User: The target is bacterial ferrous iron transport protein A: MKSLKESKCGETVTVQKLLGEGALKRRIMDMGITKGTSVYIRKVAPLGDPVEITVRGYELSIRKGDAENILVG

The starting binder is a nanobody, numbered sequentially along its chain: QVQLQESGGGLVQPGGSLRLSCAASGSISKIYGMGWYRQTPGNQRELVATIWDGGNLMYADSLKGRFTISRENAENTVYLQMNSLKPEDTAIYYCKYRDLGGSGDTADYWGQGTQVTVSS

In silico complex, binder last:
Amino acid sequence: MKSLKESKCGETVTVQKLLGEGALKRRIMDMGITKGTSVYIRKVAPLGDPVEITVRGYELSIRKGDAENILVG
Amino acid sequence: QVQLQESGGGLVQPGGSLRLSCAASGSISKIYGMGWYRQTPGNQRELVATIWDGGNLMYADSLKGRFTISRENAENTVYLQMNSLKPEDTAIYYCKYRDLGGSGDTADYWGQGTQVTVSS
């Protein structure tokens, strides 16, 4: 199962699981990223940081430390 | 308590630019996030942009990349650079500061708002 960090530009993926606990997980959920959320990958920087996505009508720039904890399928 | 001081609003012609700033002061505990919302008459406040601790950014996709949020590291100040302004950007822009309180609950603080008017 890959994370958002390993996703490719142009893909649409579905959030399967959020890793981590506490403030990290809360931060991810506060950005509107929860299990079942559809995510479009707009851009991925060469090192996978940041990953730029569209979700729920918002454009997000996600740093690798959060992106690697968002599992997608 | 936390006080928010907004500045930079005003009247600008279509295609112009403005830079809003918001400085947070007072009894600041843990900064969780800071950002900007806007409101037109008869509508709810809508998110414009947010910057969280850790550096994640969020923008309403309707902005089409025209706005940029940034933060001064040594100060509790965020900026919203607004370029290529359009009449539909006319609104009251509110700074929002989100604090992580001592019990683990988040607390939201709002500025008084600053008017941005885009009109010929």

Where do they meet?

Model: The binder's CDR2 runs along a target strand at E59 and S61, while its side chains reach a helix carrying R27, D30 and M31. CDR1 and CDR3 also meet that helix, and the framework touches target G57 and Y58. All structures and binding effects here are computed, not measured, and may be mistaken.

User: Do G54A and G101L together loosen the binder's hold?

Model: No, the predicted hold is firmer, and this mutant becomes the current lead. In CDR2, G54 only grazes target R63, whereas alanine's methyl group rests against target R27. Position 101, in CDR3, has no lasting contact either way. The added packing may help, but neither substitution is tested alone.

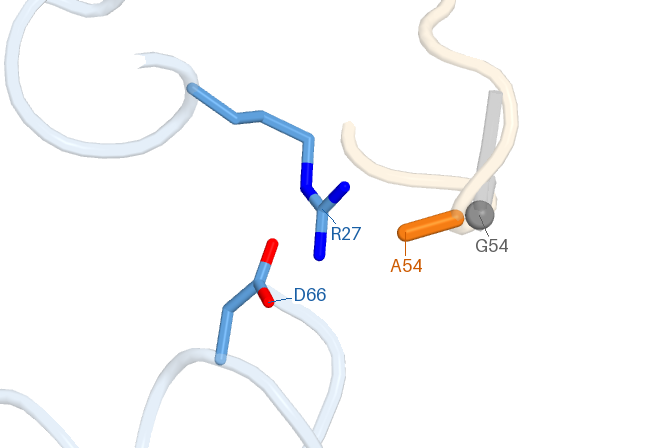
G54A near target R27 and D66, with the old side chain gray, the new one orange and target residues blue. Throughout, dashed lines are the polar contacts of just the one model drawn; the discussion ignores those that don't recur across predictions.

User: Does W52L with L100I do anything to binding?

Model: Yes, it greatly weakens predicted binding, leaving no reliable pose. W52 in CDR2 lies against target R27 and M31, while L100 in CDR3 just brushes target A23. Losing the broad ring is a plausible cause, though this pair cannot establish it.

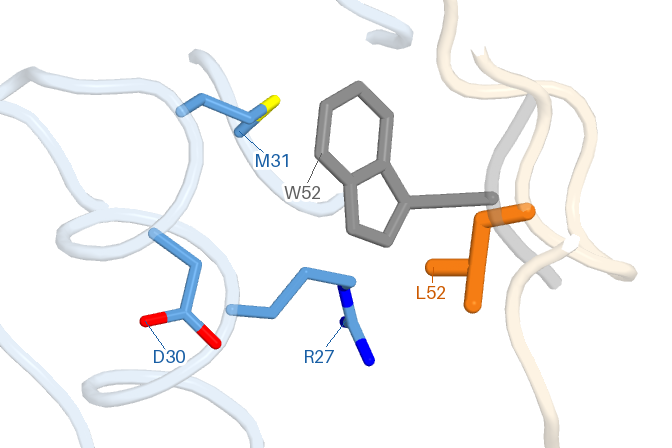
W52L laid onto the earlier pose, with target R27, D30 and M31.

User: After Y32D, how well does it bind?

Model: Probably less well than the current lead. Y32 in CDR1 packs against target R27 and hydrogen-bonds to its backbone and to target D30. Aspartate trades these for a salt bridge to R27. Binder N56 gains packing with target D66, but binder A54 loses R27. The charge pair apparently cannot make up for the ring.

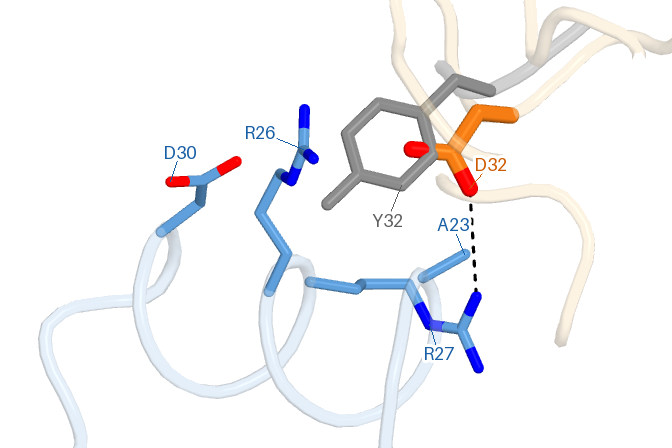
Y32D with target A23, R26, R27 and D30.

User: Any binding penalty from G55R with D105E?

Model: Yes, a large predicted penalty, with no dependable pose. G55 in CDR2 skims target R63, and D105 in CDR3 skims target R26. Arginine might repel R63 or strain a turn that needs glycine, but the two effects cannot be separated.

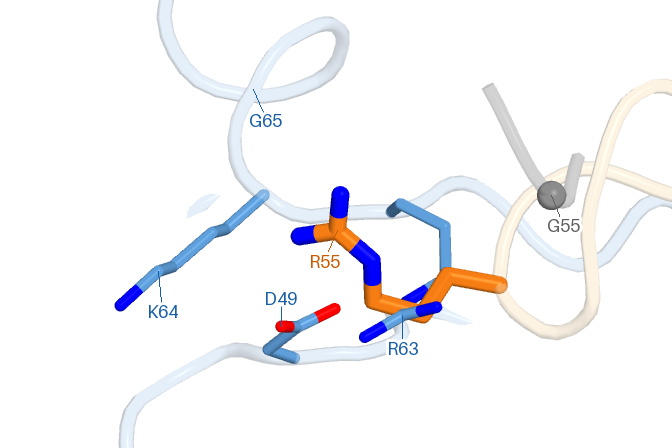
G55R laid onto the earlier pose, with target D49, R63, K64 and G65.

User: How does D53N with L100D stack up against the current lead?

Model: Far behind in the predictions, and the model cannot place it reliably. D53N removes the charge behind CDR2's salt bridge to target R27, while L100D puts a charge near nonpolar target A23. Either could be costly.

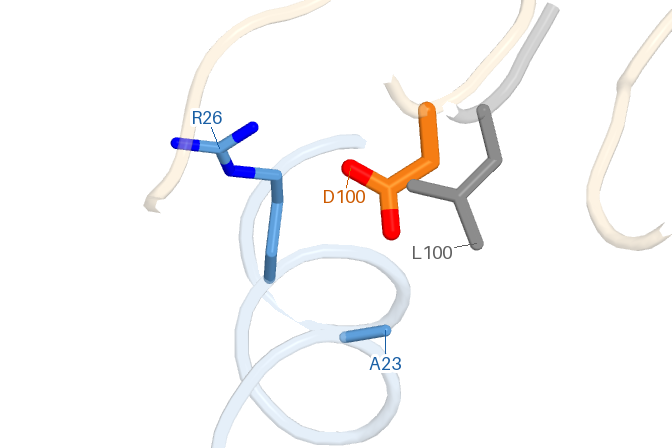
L100D laid onto the earlier pose, with target A23 and R26.

User: Does M58W make it bind better?

Model: No, predicted binding falls sharply and the pose becomes uncertain. M58 in CDR2 nestles among target M31, Y58 and L60. That hydrophobic patch suits a flexible methionine, and a rigid tryptophan is probably too bulky.

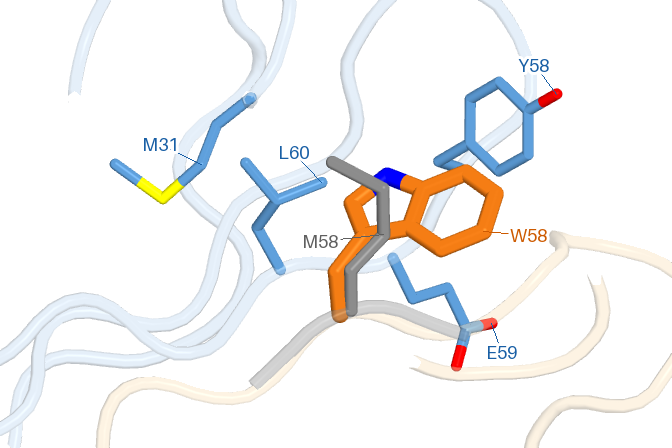
M58W laid onto the earlier pose, with target M31, Y58, E59 and L60.

User: Do N56Q and R98S reduce the hold?

Model: Yes, the computed hold is much reduced, with no trustworthy pose. N56 in CDR2 touches target M31 and hydrogen-bonds to target D66 and the R63 backbone, bonds a longer glutamine may misalign. R98S also removes CDR3's salt bridge to target D30, so the blame is unresolved.

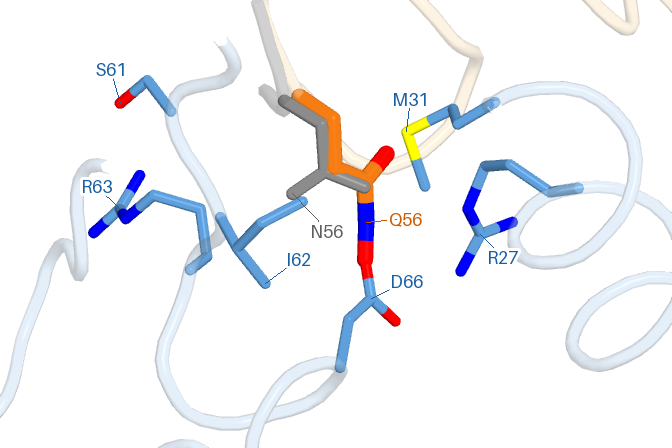
N56Q with target R27, M31, S61, I62, R63 and D66.

User: Does N56S do anything to binding?

Model: Yes, it strengthens predicted binding and is carried into the current lead. Serine keeps both hydrogen bonds, to target D66 and the R63 backbone, without the M31 packing in this model. Binder Y32 gains contact with target R26, while binder A54 loses R27. A smaller polar group may make the same bonds with less crowding.

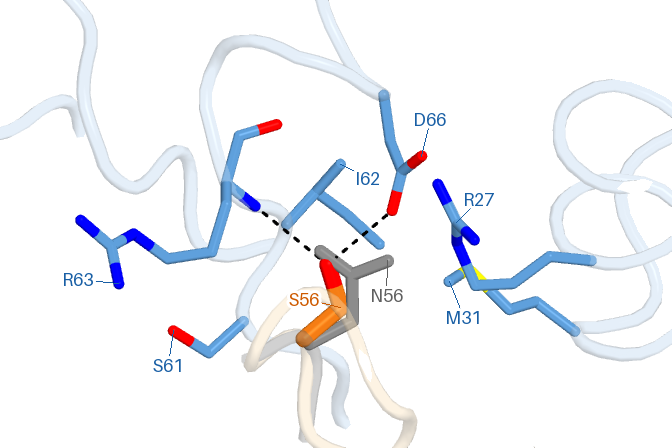
N56S with target R27, M31, S61, I62, R63 and D66.

User: How well does it bind after R98N?

Model: Probably far less well, and no convincing pose emerges. Asparagine has neither the charge nor the reach of binder R98, suggesting that the salt bridge to target D30 is an anchor.

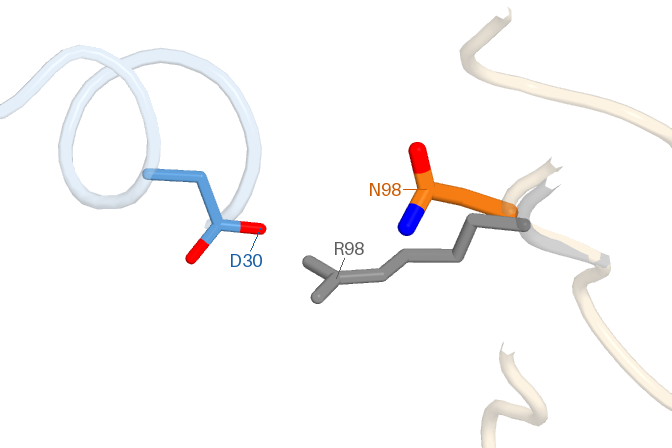
R98N laid onto the earlier pose, with target D30.

User: Is there a penalty for Y59E with G104L?

Model: Yes, a heavy one is predicted, and the placement is unreliable. Y59 in CDR2 pairs backbone to backbone with target E59, and the backbone of G104 in CDR3 hydrogen-bonds to target R26. Glutamate might repel target E59, or leucine might reshape the loop, but backbone contacts alone do not settle it.

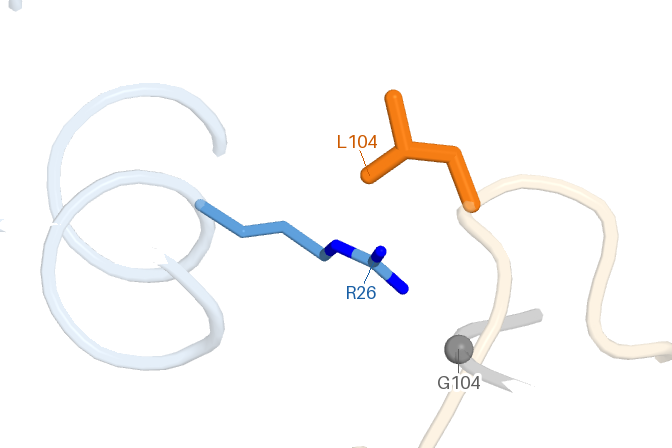
G104L laid onto the earlier pose, with target R26.

User: How does W52L alone compare with the current lead?

Model: It is predicted to be far behind. Leucine still touches target R27 and M31, as tryptophan does, so merely reaching them seems insufficient. The flat ring probably covers the arginine and methionine more fully. This substitution could by itself account for the earlier loss with L100I.

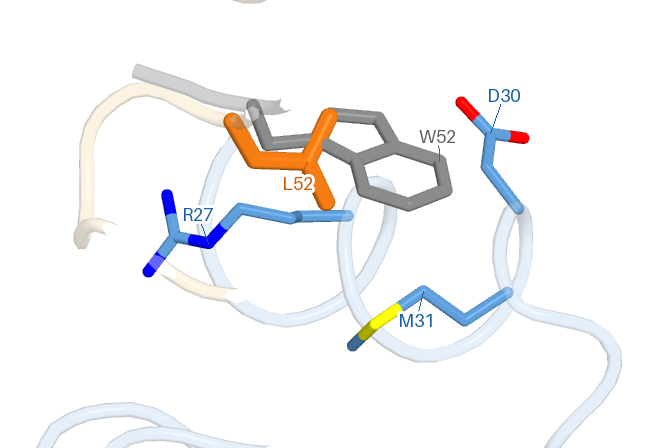
W52L with target R27, D30 and M31.

User: Do Y32W and L57N improve binding?

Model: No, predicted binding is much worse, without a settled pose. Binder Y32 packs and hydrogen-bonds along target R26, R27 and D30, and tryptophan is larger and lacks its hydroxyl. L57 in CDR2 pairs with the backbone of target S61, an arrangement asparagine may favor less. Either could be responsible.

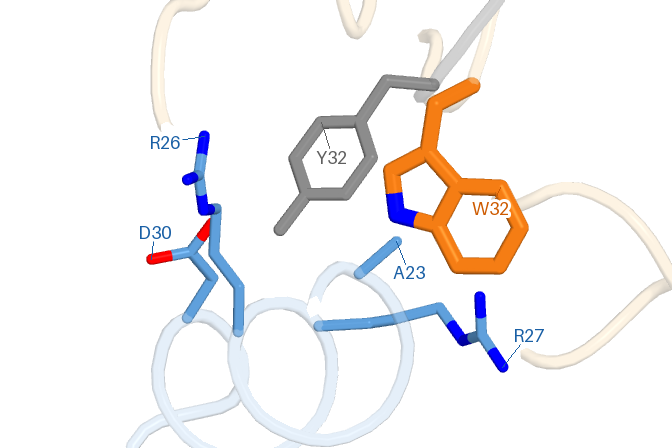
Y32W laid onto the earlier pose, with target A23, R26, R27 and D30.

User: Does G55N loosen the hold?

Model: Yes, greatly, according to the model, which finds no secure pose. The faint contact between binder G55 and target R63 hardly explains that. Since neutral asparagine fares badly, as did the mutant with arginine, the loop may need glycine's small size or backbone freedom.

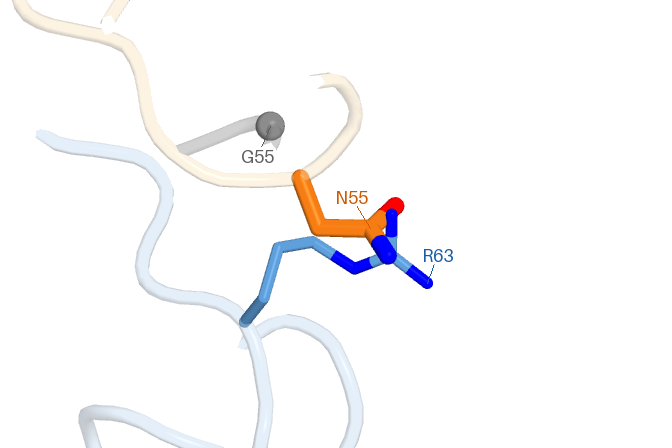
G55N laid onto the earlier pose, with target R63.

User: Do I31L and A107Y affect binding at all?

Model: Yes, they strengthen it in the predictions, and both join the current lead. Neither position 31 in CDR1 nor 107 in CDR3 touches the target consistently, before or after, so the contacts leave this gain unexplained.

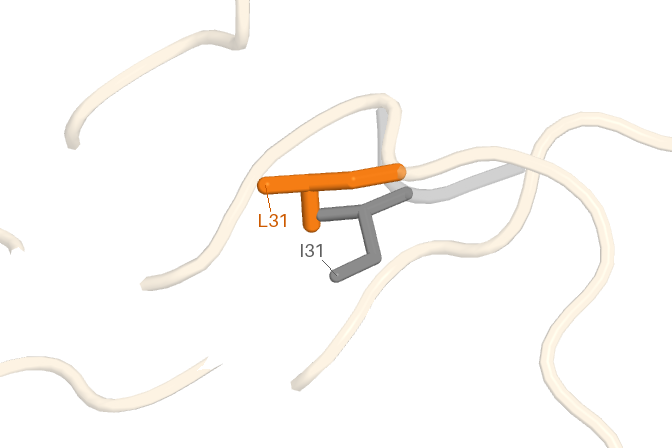
I31L, with no target residue close enough to draw.

User: After G104D, how well does it bind?

Model: Probably better, making this the current lead. Binder G104's backbone bond to target R26 disappears, and aspartate makes no lasting contact. Instead, binder L100's backbone bonds to R26, and binder A54 again meets target R27. The benefit may come from CDR3 rearranging.

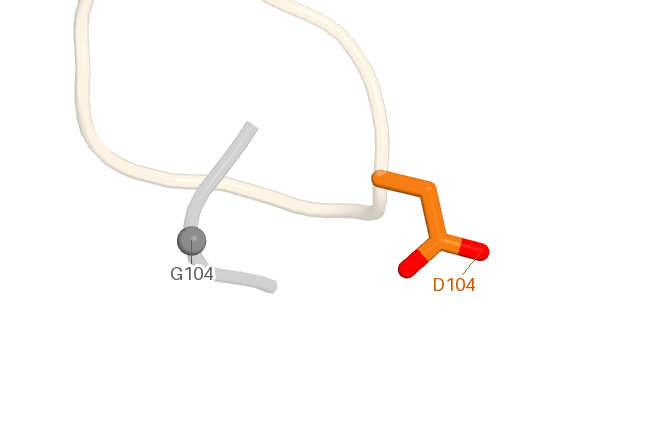
G104D with the old binder laid onto the new pose and no target residue close enough to draw.

User: Any penalty from D53Q with S56L?

Model: Yes, a large computed penalty, with the pose in doubt. Glutamine cannot form binder D53's salt bridge to target R27. Binder S56 now touches target M31, and leucine might too, but its side chain cannot hydrogen-bond to target D66 or the R63 backbone. Both losses could contribute.

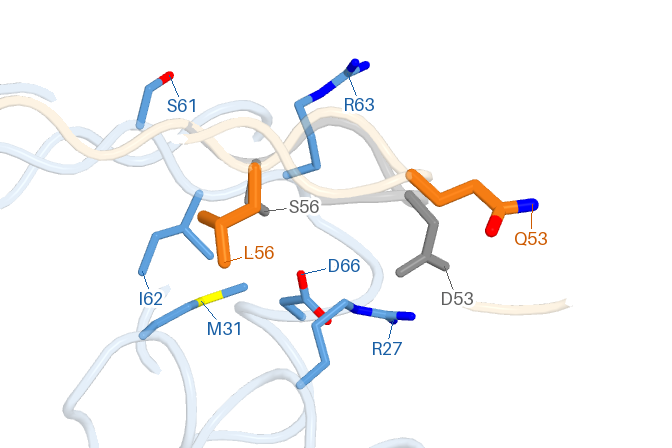
S56L and D53Q laid onto the earlier pose, with target R27, M31, S61, I62, R63 and D66.

User: Which design is best overall?

Model: The one carrying I31L, G54A, N56S, G101L, G104D and A107Y: QVQLQESGGGLVQPGGSLRLSCAASGSISKLYGMGWYRQTPGNQRELVATIWDAGSLMYADSLKGRFTISRENAENTVYLQMNSLKPEDTAIYYCKYRDLLGSDDTYDYWGQGTQVTVSS

It is predicted to bind far better than the start, with a confidently modelled interface. Here binder L31 packs against target A23 and R27, binder L100 against R27 and D30, and binder Y32 is no longer among the contacts.

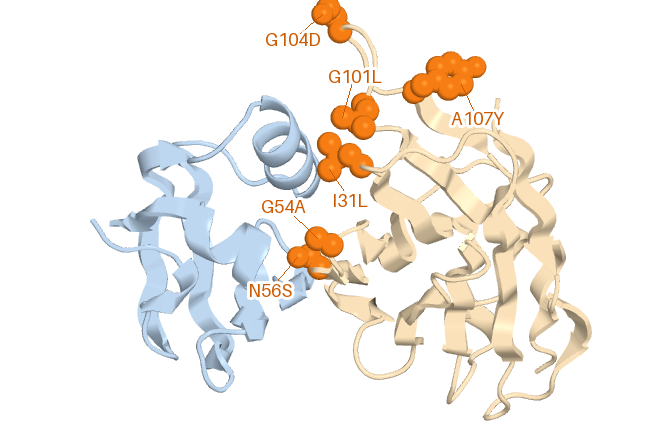
The final complex, with the target pale blue, the binder pale orange and changed side chains as orange spheres.

User: So what does this target want from a binder?

Model: The predictions favor a broad aromatic at binder position 52 over target R27 and M31, arginine at 98 facing target D30, and flexible methionine at 58 against target Y58 and L60. Position 56 suits a small polar side chain bonding to target D66 and the R63 backbone. Aspartate at 53, opposite target R27, and the backbone pairing of binder 57 and 59 with target S61 and E59 look worth keeping, though those positions change only in double mutants.

The predictions argue against replacing binder G55, shrinking W52, enlarging M58, neutralizing R98 or putting aspartate at 32. They leave more room for change at the edge of the interface, as at binder position 104.